# Nanobody changes at the surface of a plasmid stabilization protein

The target is a plasmid stabilization protein from the Nitrospinae/Tectomicrobia group: MIPVIFHQDAEAELKEAIAYYERQRAGLGISFQTEVEEAVQLIQQNPRRFPRHHEFGLRGYQTKRFPYTIFYLELDEAAWIVAVAHQRRRPGYWAHRISM

The starting binder is a nanobody (VHH): QVQLVESGGGLVQAGGSLRLSCAASGNISSLNAMGWYRQTPGSQRELVATIYMHTSPSAGNTNYVDSVKGRFTISGDNAKNTVYLQMSSLKPEDTAVYYCNLRTYNPRTEEFDSYWGQGTQVTVSS

Predicted structure:
Amino acid sequence: MIPVIFHQDAEAELKEAIAYYERQRAGLGISFQTEVEEAVQLIQQNPRRFPRHHEFGLRGYQTKRFPYTIFYLELDEAAWIVAVAHQRRRPGYWAHRISM
Amino acid sequence: QVQLVESGGGLVQAGGSLRLSCAASGNISSLNAMGWYRQTPGSQRELVATIYMHTSPSAGNTNYVDSVKGRFTISGDNAKNTVYLQMSSLKPEDTAVYYCNLRTYNPRTEEFDSYWGQGTQVTVSS
């Protein structure tokens, strides 16, 4: 399994989403966290598993139960989690995290 | 263009400490790694330590060569695009030219572009 590296803002987005869902219903934040952890394990096993999106070469996993997409890329033999993005956010709001 | 400004090298007695720093400026992606490599005459440049900038400080954002683990610490200041190497318990075998390295993500090629500093001499006397 290749290592996983979170952009600091992606980790913040994950933690904020977990806290939000846990406030909505006890255990819901844990369910979200578990789905993200399972997705990250699949990415670590095969980083090419999920399709590329058309901008910036990033791949995306859409969570099944939650309106989130995990944007990542393979770089330096590692999986880089660039965003844990709510689907209502402006597409590409995270692009500055990988641009010059 | 990218510029790297190194400082902190010099002569120190065995068991002593030095702190290297390297500030990067220019057209740098937020997705970047900085670090230190070292070289002795007749050898290839060897990794000393790297850090992935703007990343979670959890396990996996730093790497060290085994010979410096527990003695050297790499850290970054994201706002200044600056990396530091705190070198402690220095040994004569740590004597080398130390080079700052910046690897910055290029979205067009989907790879890191690499830049090097001029190098700074570290000499550890017995």

Numbering runs sequentially along each chain and follows no antibody scheme. All structures and binding outcomes here are computed, and none is measured.

The target site includes a hydrophobic patch formed by Ile5, Leu73, Leu75 and Trp80 on strands and Ile98 on a helix. Around it lie helical Gln8 and Glu11, and loops bearing His7, Arg52, Phe56, Asp76 and Met100. The binder's CDR1 loop meets the patch and the target's C-terminal end, CDR2 meets the N-terminal strand, and CDR3 reaches Leu75, Arg52 and Asp76.

Every change is to the binder. Each variant is made from, and compared with, the working design, meaning the best so far. At first, that is the starting nanobody.

## Pro107Ile

Is Pro107Ile bad news for predicted binding?

Result: Yes, very bad news in the model. Pro107 in CDR3 only grazes target Ile98 and Ser99, whereas isoleucine packs against Phe56 and Ile98. Binder Ser30 also trades a hydrogen bond to the backbone of target His96 for one to His7. These contacts do not explain the drop, but proline's ring may help hold the loop in shape.

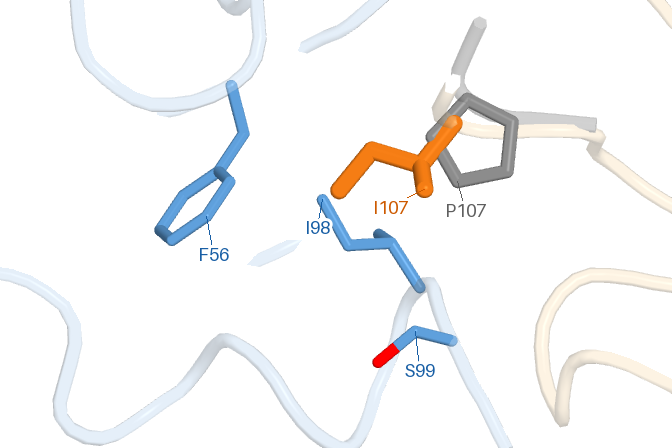
Pro107Ile near target Phe56, Ile98 and Ser99, with the old side chain gray, the new one orange and target residues blue. Each close-up shows one of several predicted models, with close polar atoms joined by dashes; only those that persist from model to model count as bonds in the text.

## Leu31Ile, Tyr52Asp and Tyr105Ala

Were the binder to carry Leu31Ile, Tyr52Asp and Tyr105Ala, how would it fare?

Result: Likely far worse, with no reliable pose predicted. Leu31 in CDR1 and Tyr105 in CDR3 normally share target Leu73, Leu75 and Ile98, while Tyr52 in CDR2 covers Ile5 and Trp80 and hydrogen-bonds to Asp76. Removing both rings and placing a negative charge near Asp76 could each hurt, but their effects cannot be separated.

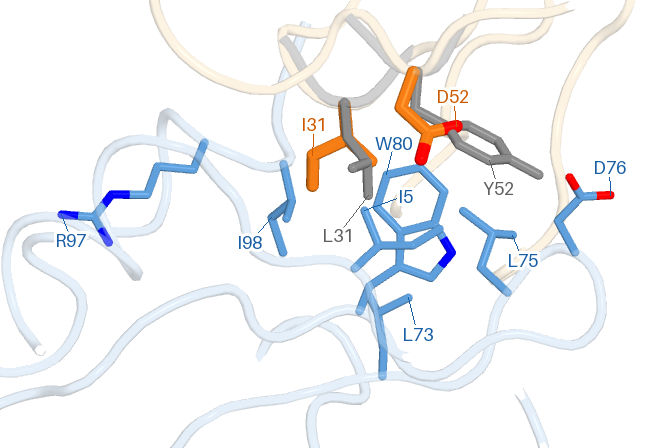
Leu31Ile and Tyr52Asp laid onto the earlier pose, near target Ile5, Leu73, Asp76 and Trp80.

## Glu110Ser

Does Glu110Ser make a stronger or a weaker predicted binder?

Result: A weaker one, by the prediction. Glu110 in CDR3 forms a salt bridge with target Arg52, which the short, neutral serine merely brushes. Binder Tyr105 gains a hydrogen bond to the backbone of target Phe56, and Pro107 packs against that residue, but these gains apparently do not replace the charge pair.

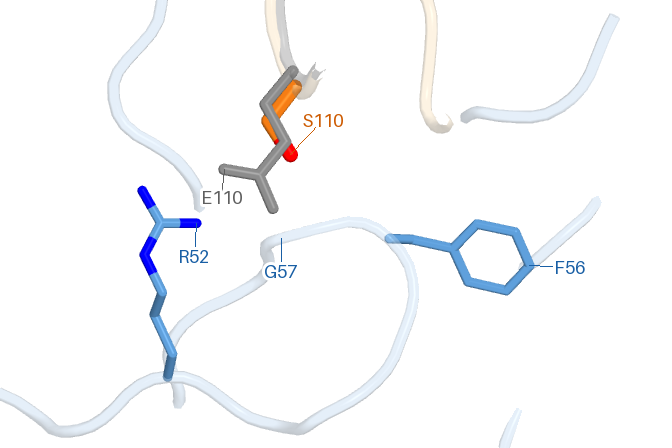
Glu110Ser beside target Arg52, Phe56 and Gly57.

## Ser30Gly, Thr55Arg and Phe112Tyr

Do Ser30Gly, Thr55Arg and Phe112Tyr together reduce predicted binding?

Result: Yes, sharply, and the model cannot place the binder with confidence. In the working design, Ser30 in CDR1 hydrogen-bonds to the target backbone at His96 and Ser99. Thr55 in CDR2 rests on target Ile5, and Phe112 in CDR3 on Leu75, Asp76 and Trp80. Losing serine's hydroxyl or bringing a long, charged arginine to Ile5 might be costly, though no change is isolated.

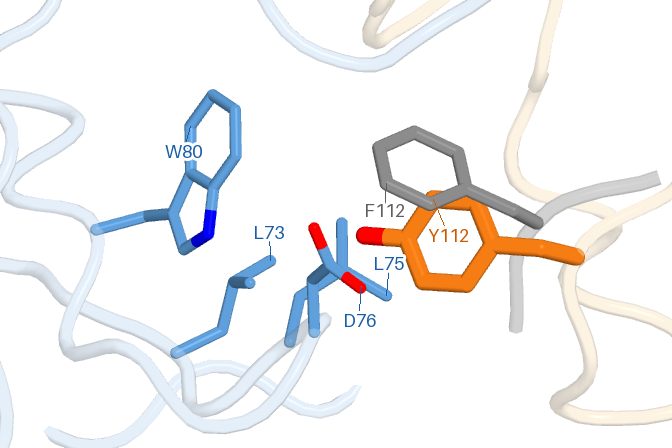
Phe112Tyr laid onto the earlier pose, near target Leu73, Leu75, Asp76 and Trp80.

## Ser30Tyr, Leu31Val and Tyr105Asp

Is combining Ser30Tyr, Leu31Val and Tyr105Asp bad news for the binder?

Result: Yes, predicted binding falls steeply and no dependable pose emerges. Tyrosine needs much more room than Ser30 beside target Arg97, valine has less reach than Leu31, and aspartate puts a charge where Tyr105 meets target Leu73, Leu75 and Ile98. Any of these could spoil the fit.

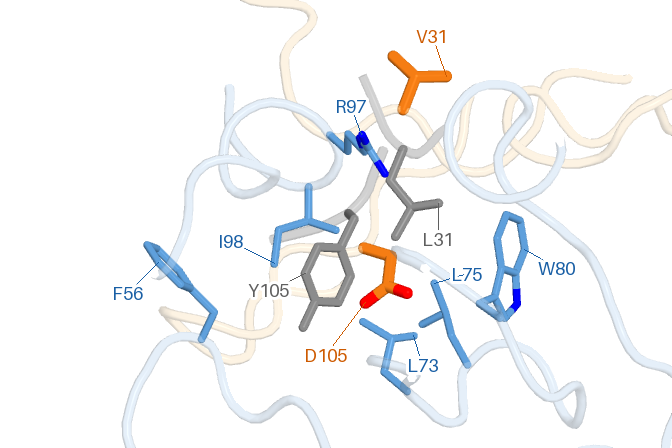
Tyr105Asp and Leu31Val laid onto the earlier pose, near target Leu73, Leu75, Trp80 and Ile98.

## Thr55Phe

With Thr55Phe, how would the binder compare with the working design?

Result: It is expected to bind far less well. Threonine packs on target Ile5, and phenylalanine extends that contact to Phe6, His7 and Trp80. However, binder Leu31 loses target Leu75, and binder Tyr52 loses its hydrogen bond to Asp76. The bulky ring may gain its contacts by unsettling its neighbors.

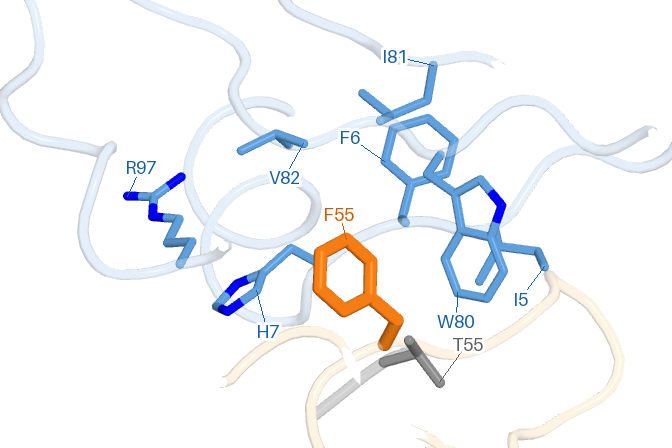
Thr55Phe among target Ile5, Phe6, His7 and Trp80.

## Ser29Pro, Leu31Val and Tyr52Leu

Which describes the variant with Ser29Pro, Leu31Val and Tyr52Leu: stronger or weaker?

Result: Much weaker in the prediction, with its position left uncertain. Proline cannot donate a hydrogen bond to the backbone of target Ile98, which Ser29 in CDR1 contacts. Valine and leucine also offer less surface than Leu31 and Tyr52, which both touch target Trp80. Which loss matters is unresolved.

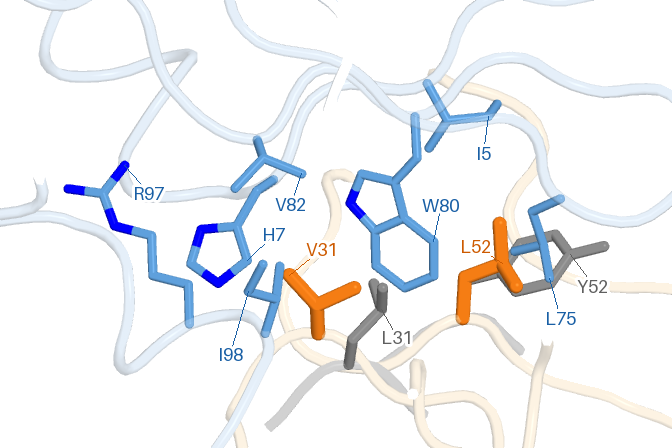
Leu31Val and Tyr52Leu near target Ile5, Leu75, Trp80 and Ile98.

## Tyr52Trp, Pro107Gly and Phe112Tyr

Do Tyr52Trp, Pro107Gly and Phe112Tyr weaken predicted binding?

Result: Yes, greatly, and no trustworthy complex is modelled. The variant enlarges the aromatic side chains at binder positions 52 and 112, both beside target Asp76 and Trp80, and puts flexible glycine into CDR3. Crowding and a looser loop are both plausible causes.

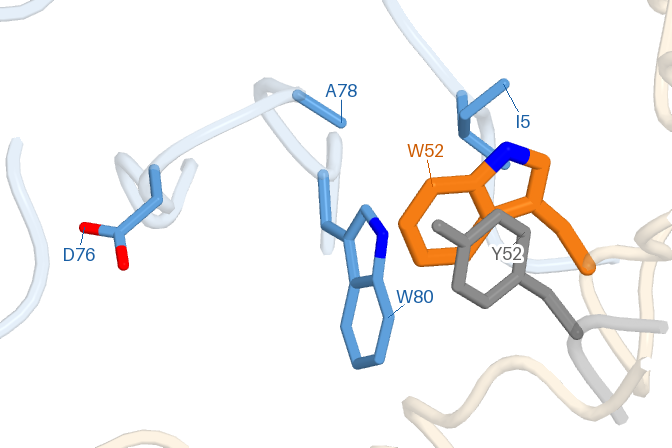
Tyr52Trp near target Ile5, Asp76, Ala78 and Trp80.

## Tyr52Val

Is Tyr52Val alone bad news for the binder?

Result: Yes, the predicted loss is large, and the binder finds no convincing placement. Valine is hydrophobic, but lacks the broad ring that tyrosine lays against target Ile5 and Trp80 and the hydroxyl that can reach Asp76. This single change suggests that hydrophobicity is not enough here.

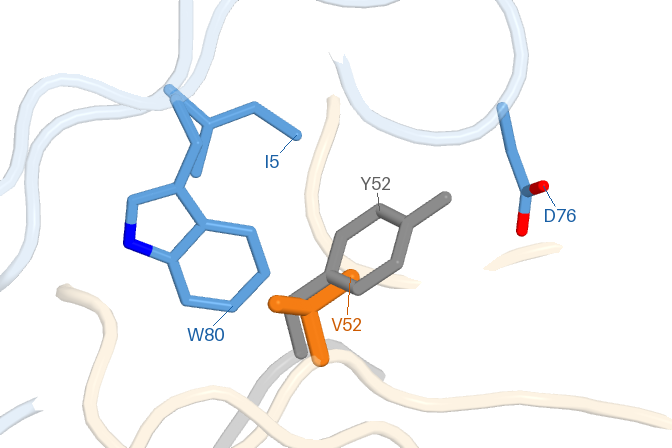
Tyr52Val near target Ile5, Asp76 and Trp80.

## Tyr52Trp, Pro57Gly and Glu110Gly

How would a binder carrying Tyr52Trp, Pro57Gly and Glu110Gly fare?

Result: Likely far worse, according to the model. Tryptophan keeps target Ile5 and Trp80 and reaches Leu75 and Glu77, but makes no hydrogen bond to Asp76. Position 57 in CDR2 has no lasting target contact either way. Gly110 gives up the salt bridge to target Arg52, and binder Arg103 loses its own to Asp76. Binder Leu31 and Tyr105 also lose target Leu73 and Leu75, respectively. The damage is widespread and cannot be assigned to one change.

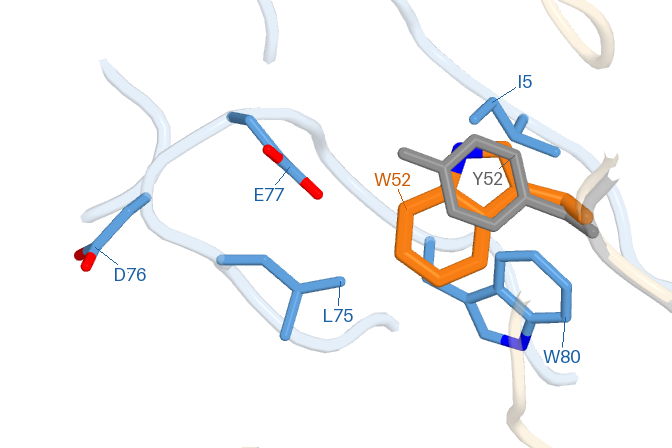
Tyr52Trp among target Ile5, Leu75, Asp76, Glu77 and Trp80.

## Tyr52Lys

Is the Tyr52Lys variant predicted to be stronger or weaker?

Result: Considerably weaker, as modelled. Lysine still lies against target Ile5 and Trp80, but loses the hydrogen bond to Asp76 and forms no salt bridge in its place. Binder Leu31 loses target Leu75, and binder Ser56 loses a backbone hydrogen bond to Phe6. A flexible, charged chain seems a poor substitute for tyrosine's ring.

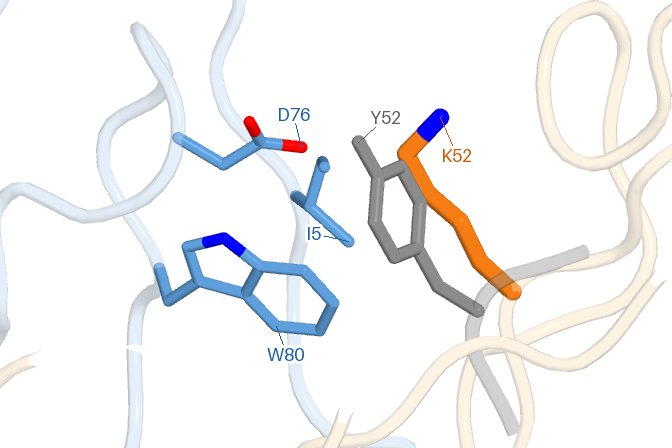
Tyr52Lys near target Ile5, Asp76 and Trp80.

## Asn27Ala, Ser29Val and Tyr52Val

Do Asn27Ala, Ser29Val and Tyr52Val lower predicted binding?

Result: Yes, by a wide margin, and the modelled pose shifts. Ala27 in CDR1 keeps asparagine's contact with target Met100. Val29 exchanges serine's hydrogen bond for packing along target Ile98, Ser99 and Met100. Val52 touches target Ile5 and Trp80 without bonding to Asp76, while binder Leu31 loses Leu73 and Leu75, and Tyr105 loses Leu75. Given its effect alone, Tyr52Val could account for the decline.

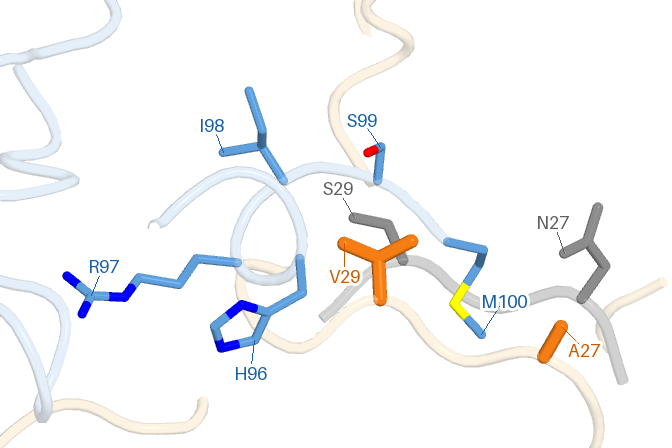
Ser29Val and Asn27Ala beside target Ile98, Ser99 and Met100.

## Tyr105Phe

Is Tyr105Phe bad news for predicted binding?

Result: Yes, the computed drop is severe, with no pose that can be trusted. Phenylalanine retains the ring that meets target Leu73, Leu75 and Ile98, and removes only the hydroxyl. That group appears to matter, although the working design's packing contacts do not show why.

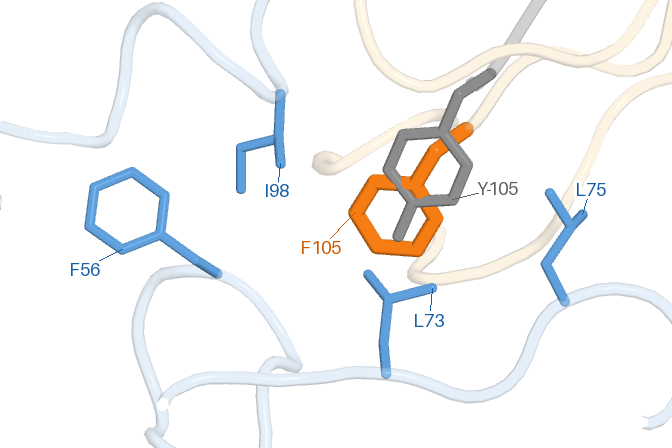
Tyr105Phe near target Phe56, Leu73, Leu75 and Ile98.

## Ser30Leu, Tyr105Met and Pro107Gly

Were Ser30Leu, Tyr105Met and Pro107Gly combined, how would the binder fare?

Result: It is predicted to do far worse, and its placement is unresolved. Leucine has no hydroxyl to offer the target backbone near His96, methionine replaces the rigid ring against target Leu73 and Leu75, and glycine frees CDR3. Each could contribute.

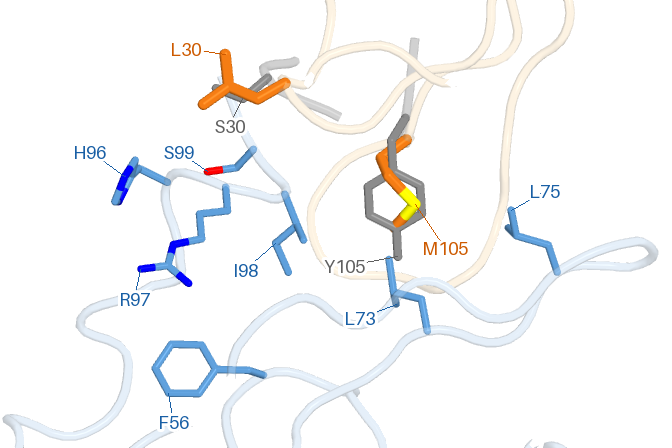
Ser30Leu and Tyr105Met near target Leu73, Leu75, His96 and Ile98.

## Ser30Leu, Tyr105Leu and Pro107Asn

Do Ser30Leu, Tyr105Leu and Pro107Asn give a stronger or a weaker binder?

Result: A much weaker one is predicted. Leu30 touches target Arg97 and Ser99 without serine's hydrogen bonds. Leu105 only skims target Leu73 and Ile98, and Asn107 remains as peripheral as proline. Binder Leu31 loses target Leu73 and Leu75, and binder Tyr52 loses its bond to Asp76. Together, the changes appear to loosen coverage of the hydrophobic patch.

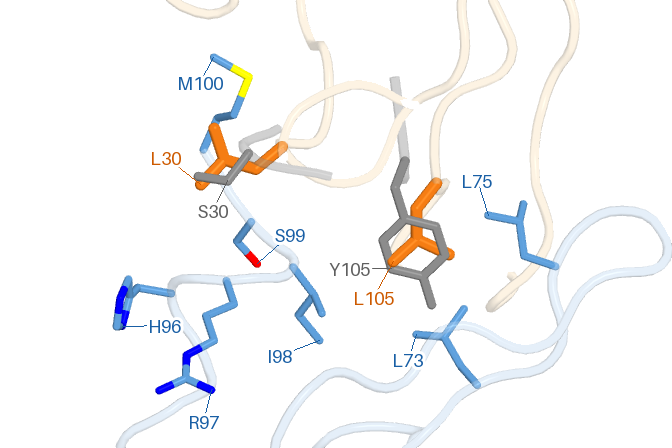
Ser30Leu and Tyr105Leu near target Leu73, Leu75, Arg97, Ile98 and Ser99.

## Leu31Ile, Glu111Lys and Phe112Gln

Do Leu31Ile, Glu111Lys and Phe112Gln reduce predicted binding?

Result: No, they increase it in the model, and this variant becomes the working design. Ile31 keeps target Leu73, Trp80 and Ile98 but lets go of Leu75. Gln112 gives up phenylalanine's contact with Trp80, keeps Leu75 and adds a hydrogen bond to the backbone of Asp76. Glu111 in CDR3 scarcely touches Leu75, and lysine there makes no stable contact.

Elsewhere, binder Ser30 switches its hydrogen bond from the target's His96 backbone to His7. Binder Tyr52 gains packing on Ala78 but loses its bond to Asp76, Thr55 gains Trp80, and Ser56 loses its backbone bond to Phe6. Glutamine may suit the boundary between hydrophobic Leu75 and polar Asp76, but the credit belongs to the changes as a set.

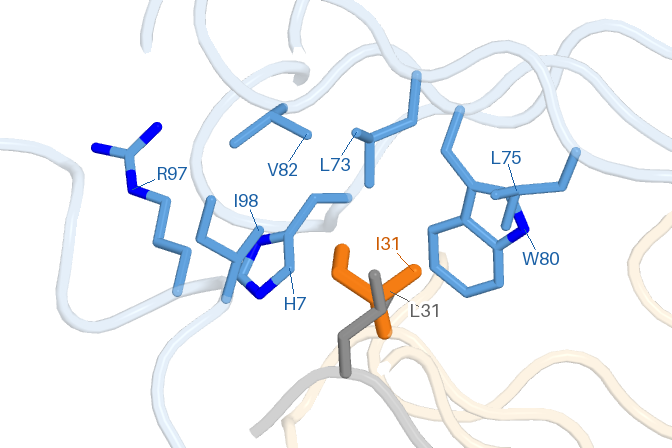
Leu31Ile among target Leu73, Leu75, Trp80 and Ile98.

## Ser56Asn

Is Ser56Asn bad news for predicted binding?

Result: No, it is good news in the model, and the change joins the working design. Ser56 in CDR2 hydrogen-bonds to target Glu11 in the starting nanobody, but hardly reaches it after the preceding changes. Asparagine both packs against Glu11 and hydrogen-bonds to it. Its longer side chain, ending in an amide that can donate to a carboxylate, probably closes the gap.

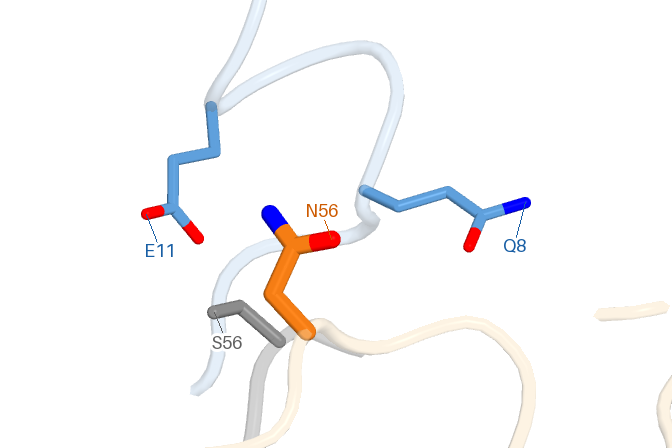
Ser56Asn beside target Gln8 and Glu11.

## Ser29Asp

With Ser29Asp added, how would the binder fare?

Result: Far worse than the working design, the model predicts. Ser29 now lightly touches target Ile98, Ser99 and Met100, and aspartate only brushes Ser99. Binder Asn27 loses Met100, while binder Ser30 loses hydrogen bonds to His7 and the Arg97 backbone. A negative charge may sit poorly by the target's C-terminal end and disturb neighboring CDR1 residues.

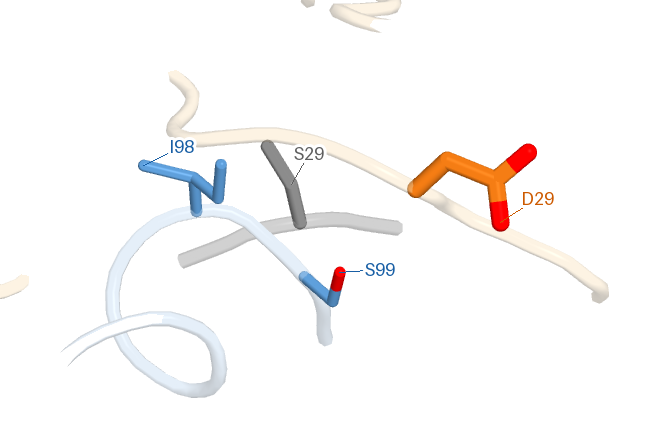
Ser29Asp near target Ile98 and Ser99, with the old binder laid onto the new pose.

## Ile28Leu, Tyr105Phe and Pro107Tyr

Is the variant with Ile28Leu, Tyr105Phe and Pro107Tyr stronger or weaker?

Result: Much weaker in the prediction. Position 28 in CDR1 stays at the fringe of target Ser99 and Met100. Phe105 keeps target Leu73 and Leu75 but lacks the hydrogen bond that Tyr105 now makes to the Phe56 backbone. Tyr107 touches target Phe56 and Ile98, where proline touches Phe56 and Met100. Although binder Ile31 gains target His7, Arg103 loses its salt bridge to Asp76 and Glu110 loses Gly57. The missing hydroxyl is a plausible contributor, given the earlier Tyr105Phe result.

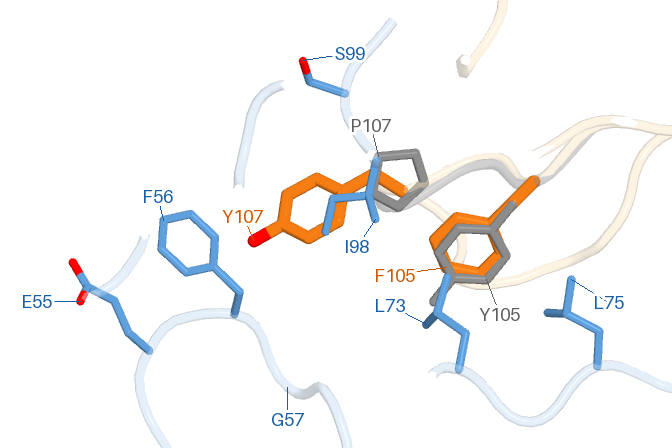
Tyr105Phe and Pro107Tyr near target Phe56, Gly57, Leu73, Leu75 and Ile98.

## The final design

The best design overall carries Leu31Ile, Ser56Asn, Glu111Lys and Phe112Gln. It is predicted to bind better than the starting nanobody, with a confidently modelled interface.

Its sequence is: QVQLVESGGGLVQAGGSLRLSCAASGNISSINAMGWYRQTPGSQRELVATIYMHTNPSAGNTNYVDSVKGRFTISGDNAKNTVYLQMSSLKPEDTAVYYCNLRTYNPRTEKQDSYWGQGTQVTVSS

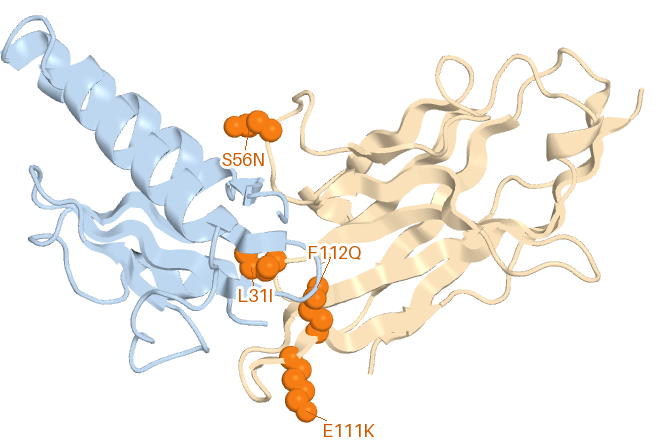
The final complex, with the target pale blue, the binder pale orange and side chains that differ from the start as orange spheres.

## What this target wants from a binder

The predictions favor close coverage of the target's hydrophobic patch: binder Ile31 on Leu73, Trp80 and Ile98, Tyr52 on Ile5, Ala78 and Trp80, and Tyr105 on Leu73 and Leu75. Every variant replacing either tyrosine fares far worse. At position 52, shape seems more important than the bond to target Asp76, which the final design does without. At 105, the hydroxyl also appears to count.

Around the patch, the predictions favor polar partners: binder Asn56 for target Glu11, Glu110 for Arg52, and Ser30 for His7 and the Arg97 backbone. Target Asp76 pairs with binder Arg103 and offers its backbone to Gln112, though Gln112, Ile31 and Lys111 are supported only as a group.

The predictions argue against bulk at binder position 55, negative charge at 29, removing the charge at 110 and replacing Pro107. Extra contact at one position is a poor guide unless the neighboring loops keep their fit.